Designing a nanobody against a Ruminococcus helix-turn-helix protein

The target is a DNA-binding helix-turn-helix protein from Ruminococcus, possibly just one domain of it. The site spans a helical surface and loops near both ends of the chain.

Target sequence: MTDKYKYPNIEAERVRHNMSQDDLSKKLGTGRKTYYNWLDTGNIPVPALMSLAEMFDCSVDYLLGKTRNPAPYPKV

Starting nanobody: QVQLQESGGGLVQPGGSLRLSCAASGDTDSIILLGWYRQSPGKQRELVATINSNDVPLHVYSVKGRFTISRENAKNAWYLQMNSLKPEDTGVYYCHAYTDDERHSWGQGTQVTVSS

All structures and binding effects here come from computation, not experiment. Numbering runs sequentially along each chain rather than by an antibody scheme. Mutations are always in the nanobody, and each variant is built on and compared with the best so far, the working design.

What happens with threonine in place of Pro57, a CDR2 residue that grazes the target's Arg16? Predicted affinity decreases, and no reliable pose emerges. Proline's rigid ring may help shape this loop.

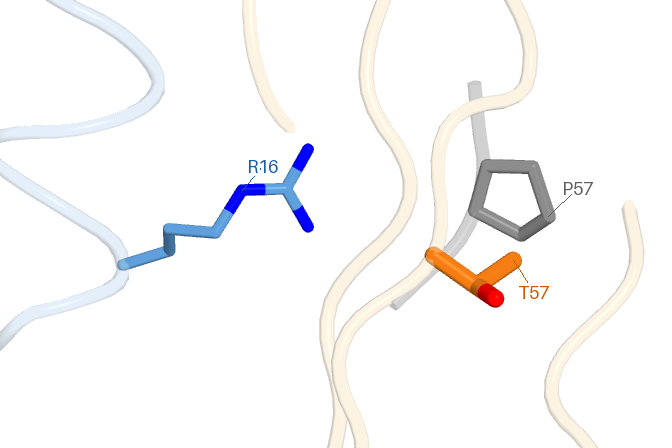
Threonine in place of Pro57 near target Arg16, with the old side chain gray, the new one orange and target residues blue. Only one of the repeated predictions is pictured each time, with dashes for its possible hydrogen bonds; the description keeps to bonds found in a majority of the models.

How about tyrosine in place of Ser30, which has no lasting target contact from CDR1? Computed binding goes up sharply, and this becomes the working design. Tyr30 only brushes target Ala71 and Pro72, but the pose shifts: Ile32 reaches target Ala12 and Asn52 hydrogen-bonds to target Glu13, while Asn54 and Tyr98 lose hydrogen bonds. The benefit may come from this repositioning.

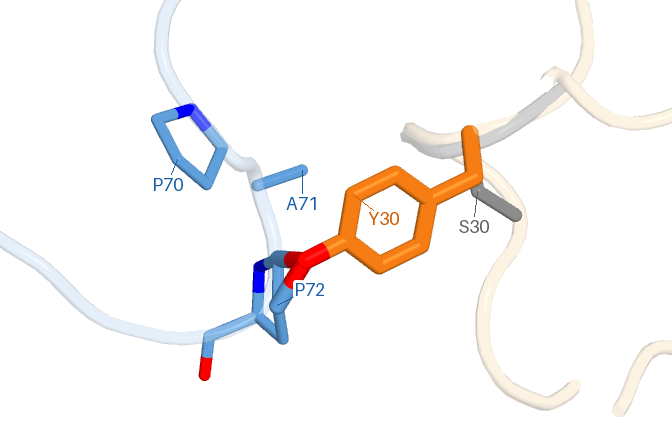
Tyrosine in place of Ser30 near target Pro70, Ala71 and Pro72, with the old binder overlaid on the new pose.

What about threonine in place of Ile32, glycine in place of Leu33 and serine in place of Asn52? The CDR1 pair covers target Pro8, Ala12, Val15 and Arg16, while Asn52 hydrogen-bonds to target Glu13 and Tyr62. The variant is far less likely to bind, by the model, and has no dependable pose. Shrinking all three probably leaves gaps against the helix.

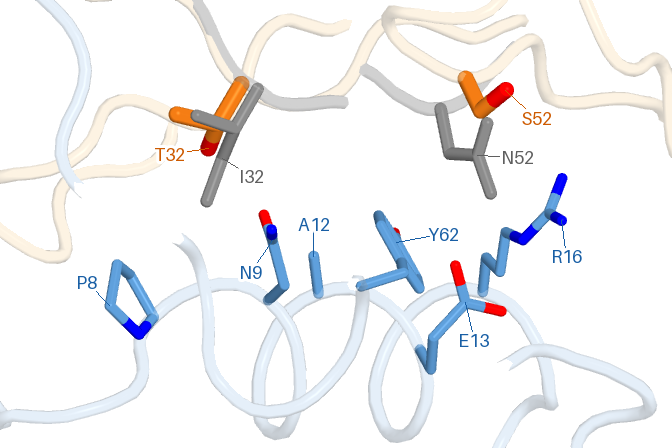
Serine in place of Asn52 and threonine in place of Ile32, overlaid on the earlier pose near target Pro8, Ala12, Glu13 and Tyr62.

What does arginine do in place of Glu102, a CDR3 residue that rests on target Tyr5 and hydrogen-bonds to its backbone? The mutation is predicted to be harmful. Arginine keeps the packing but loses the bond, and its positive charge may sit poorly near target Lys4 and Arg32.

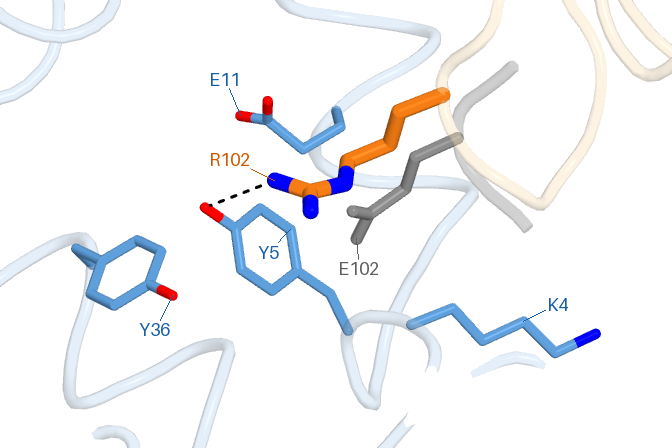
Arginine in place of Glu102, with target Lys4, Tyr5, Glu11 and Tyr36.

How does CDR2 respond to tryptophan in place of Val56 and tyrosine in place of Pro57? Val56's backbone hydrogen-bonds to target Arg16, which Pro57 touches lightly. Predicted affinity decreases steeply, with no trustworthy pose. The rings may crowd the loop, or losing proline may loosen it.

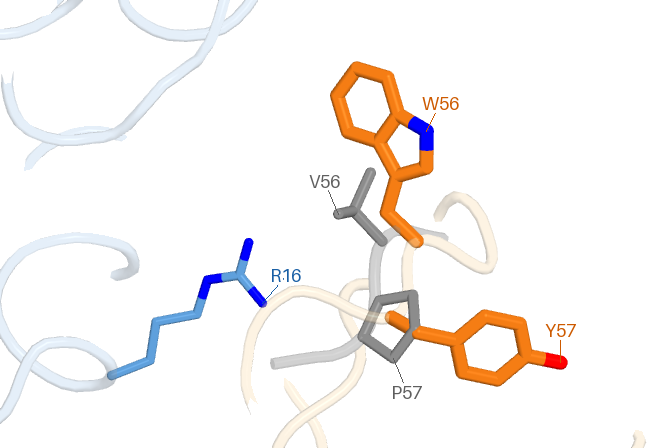
Tryptophan in place of Val56 and tyrosine in place of Pro57, overlaid on the earlier pose near target Arg16.

What follows from asparagine in place of Leu58 and glutamate in place of Asp100? Leu58 lies against target Arg16 and His17; Asp100 forms a salt bridge with target Lys4 and touches Pro8. This variant is predicted to bind more tightly and is carried forward. In a shifted pose, Asn58 hydrogen-bonds to Arg16, while Glu100 lies along Lys4 and Tyr5 and bonds to the latter's backbone. Asparagine's amide oxygen suits arginine, but either mutation could be responsible.

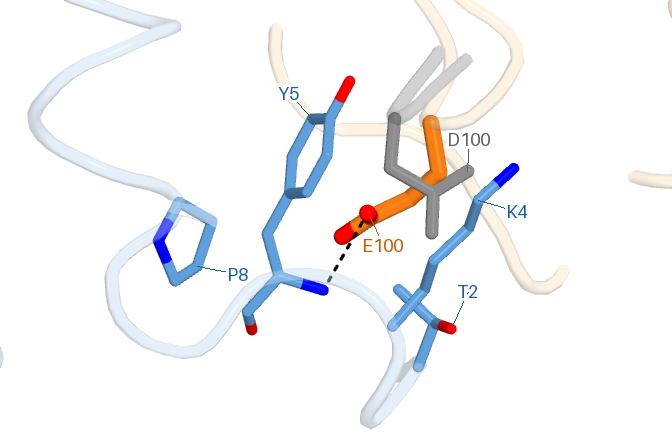
Glutamate in place of Asp100 near target Lys4, Tyr5 and Pro8, with the old binder overlaid on the new pose.

What about tryptophan in place of His96, which skims target Val15, and isoleucine in place of Glu100, which lies along target Lys4 and Tyr5? Computed binding goes down sharply. Trp96 presses on Val15 and Ile100 keeps the packing, but the hydrogen bond to Tyr5 disappears and Ile32 loses contacts. Added bulk or lost polarity could be the cause.

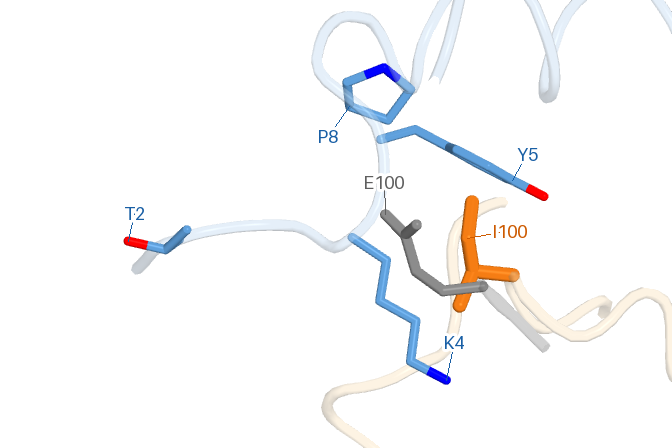
Isoleucine in place of Glu100, with target Thr2, Lys4, Tyr5 and Pro8.

What comes of isoleucine in place of Thr28, alanine in place of Ile31 and threonine in place of Asn52? Only Asn52 engages the target, hydrogen-bonding to Asn9 and Tyr62. Predicted affinity increases, and all three mutations join the working design. Ile28 and Ala31 make no lasting contact, Thr52 merely grazes the target, and Glu100 and Glu102 lose hydrogen bonds. The contacts do not explain this gain.

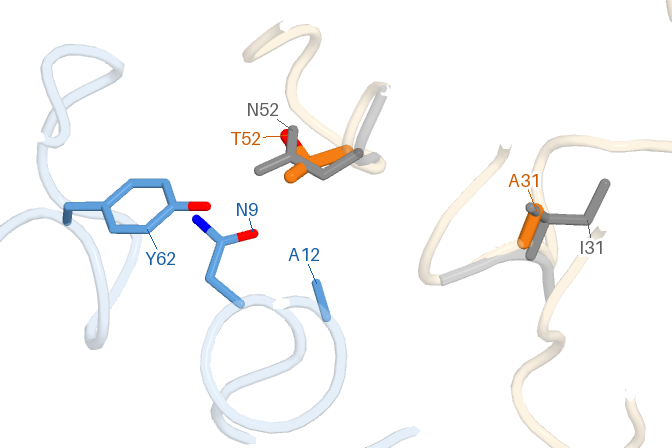
Threonine in place of Asn52 and alanine in place of Ile31, with target Asn9, Ala12 and Tyr62.

What if phenylalanine goes in place of both Leu33 and Asn58, with leucine in place of Tyr98? Leu33 sits on target Ala12, Val15 and Arg16, Asn58 bonds to Arg16, and Tyr98 again hydrogen-bonds to target Glu11 and Arg14. The combination is predicted to be very harmful, leaving no credible pose. Neither Phe58 nor Leu98 can form side-chain hydrogen bonds, which may contribute.

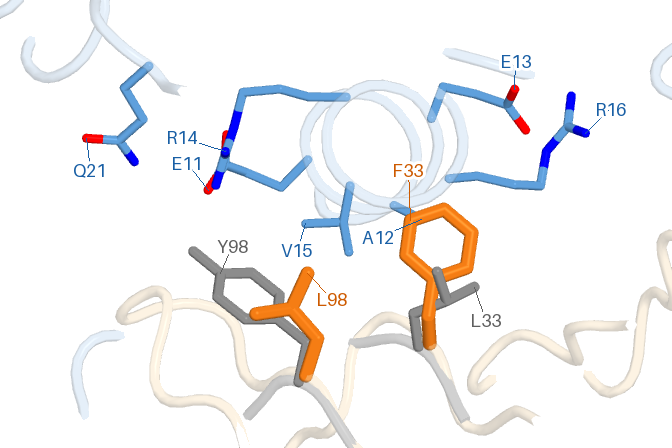
Phenylalanine in place of Leu33 and leucine in place of Tyr98, overlaid on the earlier pose near target Glu11, Arg14, Val15 and Arg16.

How about valine in place of Ser53, which brushes target Pro8 and Asn9, and tyrosine in place of Glu100, which rests on target Lys4? The variant is predicted to bind more weakly. Val53 loses contact, while Tyr100 spreads over Lys4, Tyr5 and Pro8. Perhaps that packing cannot offset losing an acid beside lysine, or Glu102 approaching the like-charged target Glu11.

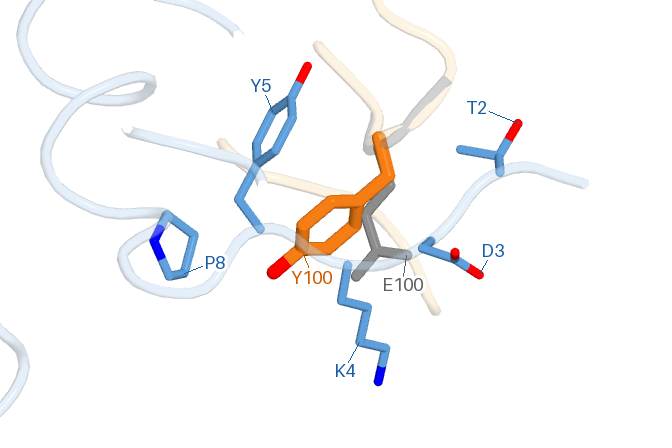
Tyrosine in place of Glu100, with target Lys4, Tyr5 and Pro8.

What happens with arginine in place of Tyr30, now grazing target Thr2, and phenylalanine in place of His104, which touches target Val15? Predicted affinity decreases greatly. Arg30 forms a salt bridge with target Asp3 and Phe104 stays on Val15, so the contacts offer no clear explanation.

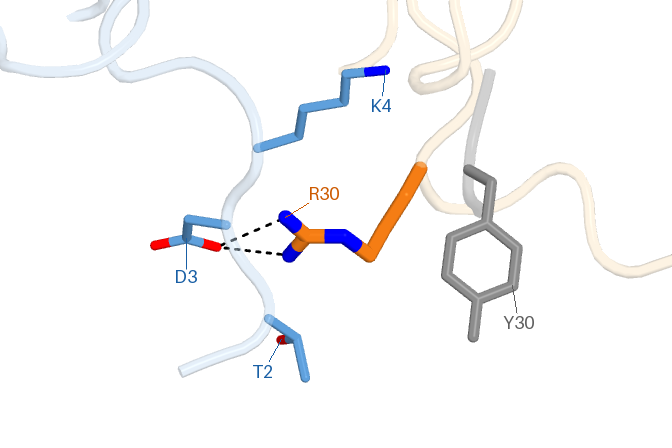
Arginine in place of Tyr30, with target Thr2, Asp3 and Lys4.

How does CDR1 fare with tyrosine in place of Ile32 and serine in place of Leu33? Together the originals cover target Tyr5, Pro8, Glu11, Ala12, Val15 and Arg16. Computed binding goes down heavily, and the pose is unresolved. Tyrosine may be too large for this patch, or serine too small and polar.

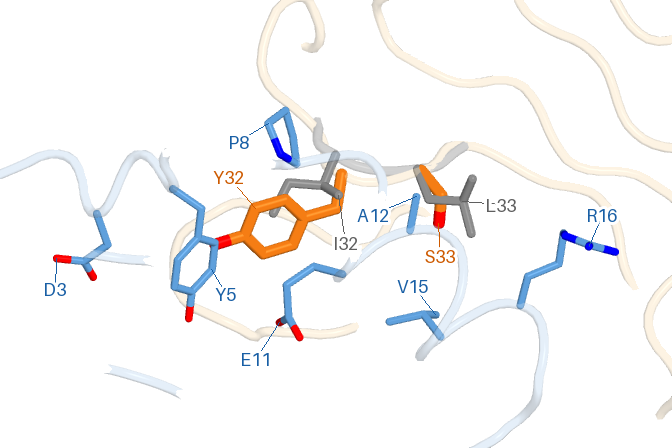
Tyrosine in place of Ile32 and serine in place of Leu33, overlaid on the earlier pose near target Pro8, Ala12 and Val15.

What about glutamate in place of Val56, glutamine in place of Asn58 and tryptophan in place of Glu102? Val56 nestles against target Tyr62, Arg68 and Pro70, Asn58 bonds to target Arg16, and Glu102 bonds to target Tyr5 and pairs with Arg32. By the model, the variant is much less likely to bind and has no reliable pose. Charging a nonpolar contact and removing a salt bridge are both plausible causes.

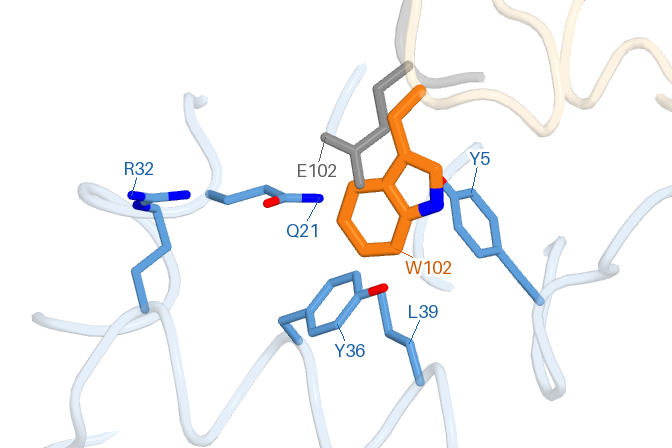
Tryptophan in place of Glu102, with target Tyr5, Gln21, Arg32 and Tyr36.

What results from tyrosine in place of Leu33, on target Ala12, Val15 and Arg16, and serine in place of Asp101, which has no stable contact? The pair is predicted to be severely harmful, and no convincing pose forms. Position 33 is the likelier cause, since a ring may not fit there.

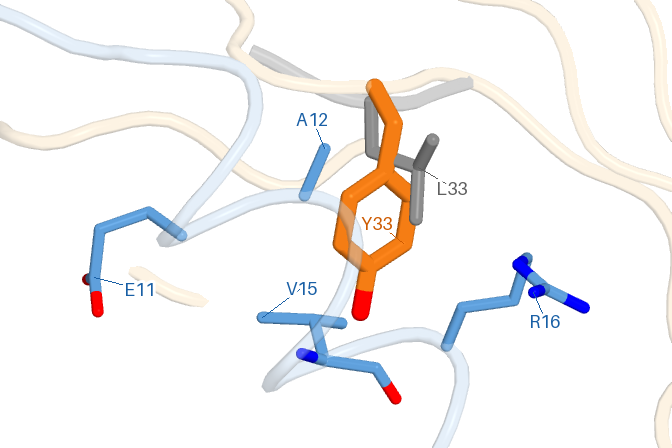
Tyrosine in place of Leu33, overlaid on the earlier pose near target Ala12, Val15 and Arg16.

What if tryptophan goes in place of both Tyr30 and Leu33, with isoleucine in place of Thr52? Leu33 packs against the target helix, while Tyr30 brushes target Thr2 and Thr52 skims target Asn9, Ala12 and Tyr62. Predicted affinity decreases drastically, without a dependable pose. Crowding could be responsible, as all three side chains grow.

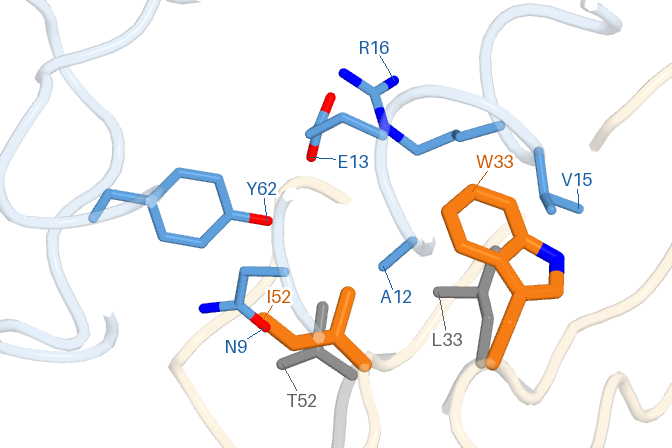
Tryptophan in place of Leu33 and isoleucine in place of Thr52, overlaid on the earlier pose near target Asn9, Ala12, Arg16 and Tyr62.

What does threonine alone do in place of Ile32, which touches target Tyr5, Pro8, Glu11 and Ala12? Computed binding goes down. Thr32 no longer reaches Tyr5, and Glu102 also lets go of it, though Glu100 and Asp101 gain contacts. Isoleucine's longer nonpolar side chain seems to fill this space better.

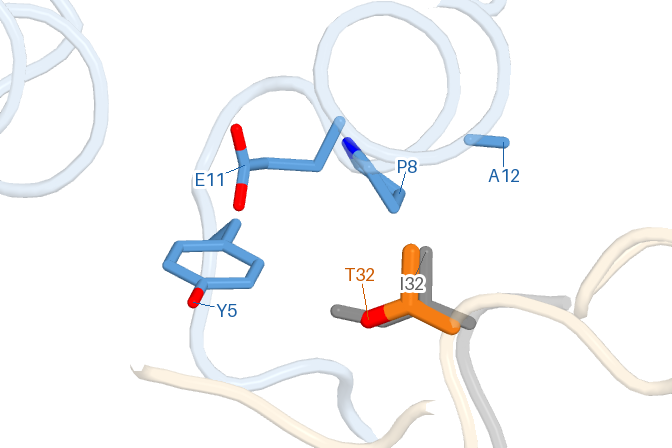
Threonine in place of Ile32, with target Tyr5, Pro8, Glu11 and Ala12.

How about restoring leucine in place of Asn58, which packs against and hydrogen-bonds to target Arg16? The variant is predicted to bind far more weakly. Leucine keeps the packing but not the bond, and new bonds to Arg16 from Thr50 and Val56 apparently do not compensate. This suggests asparagine contributed to the earlier gain.

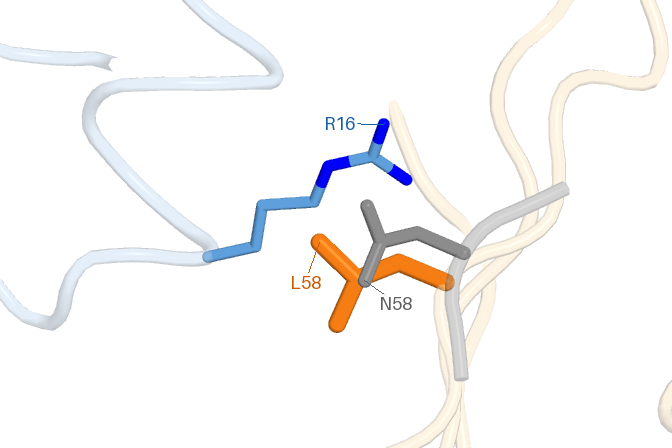
Leucine in place of Asn58, beside target Arg16.

What comes of tryptophan in place of both Asn54 and Glu102, with tyrosine in place of Asn58? Asn54 hydrogen-bonds to target Asn9 and Arg68, Asn58 to target Arg16, and Glu102 engages target Tyr5 and Arg32. Computed binding goes down steeply. Trp54 lies on target Gly65, Thr67 and Arg68, Tyr58 on Arg16, and Trp102 on Tyr5 and Glu11. This packing apparently cannot replace the lost hydrogen bonds and salt bridge.

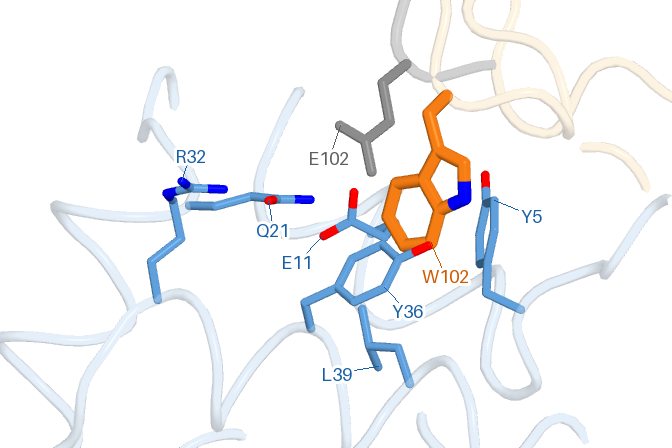
Tryptophan in place of Glu102, with target Tyr5, Glu11, Gln21 and Arg32.

The best design overall carries Ile28, Tyr30, Ala31, Thr52, Asn58 and Glu100. It is predicted to bind far more tightly than the starting nanobody, with a confidently modelled interface.

Final nanobody: QVQLQESGGGLVQPGGSLRLSCAASGDIDYAILLGWYRQSPGKQRELVATITSNDVPNHVYSVKGRFTISRENAKNAWYLQMNSLKPEDTGVYYCHAYTEDERHSWGQGTQVTVSS

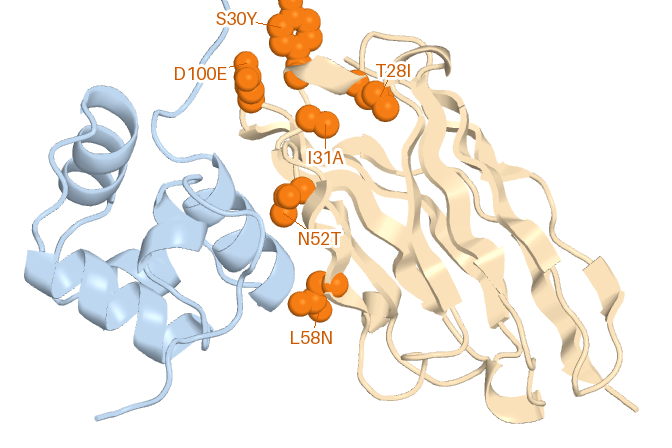
The final complex, with the target pale blue, the nanobody pale orange and side chains that differ from the start as orange spheres.

The predictions favor medium-sized nonpolar side chains at the center: Ile32 over target Tyr5, Pro8 and Ala12, and Leu33 over Ala12, Val15 and Arg16. Val56 adds packing on target Tyr62 and Pro70. Around these, they favor polar partners: Asn58 for target Arg16, Asn54 for Asn9 and Arg68, Tyr98 for Glu11 and Arg14, and acids at 100 and 102 near Lys4, Tyr5 and Arg32. Tyr30 and Pro57 look worth keeping despite their scant contact.

The predictions argue against shrinking Ile32, reversing the charge at 102 and trading polar contacts for bulky hydrophobic ones, or even for leucine at 58. Every variant that replaces Leu33 loses its modelled pose, although each carries other mutations too.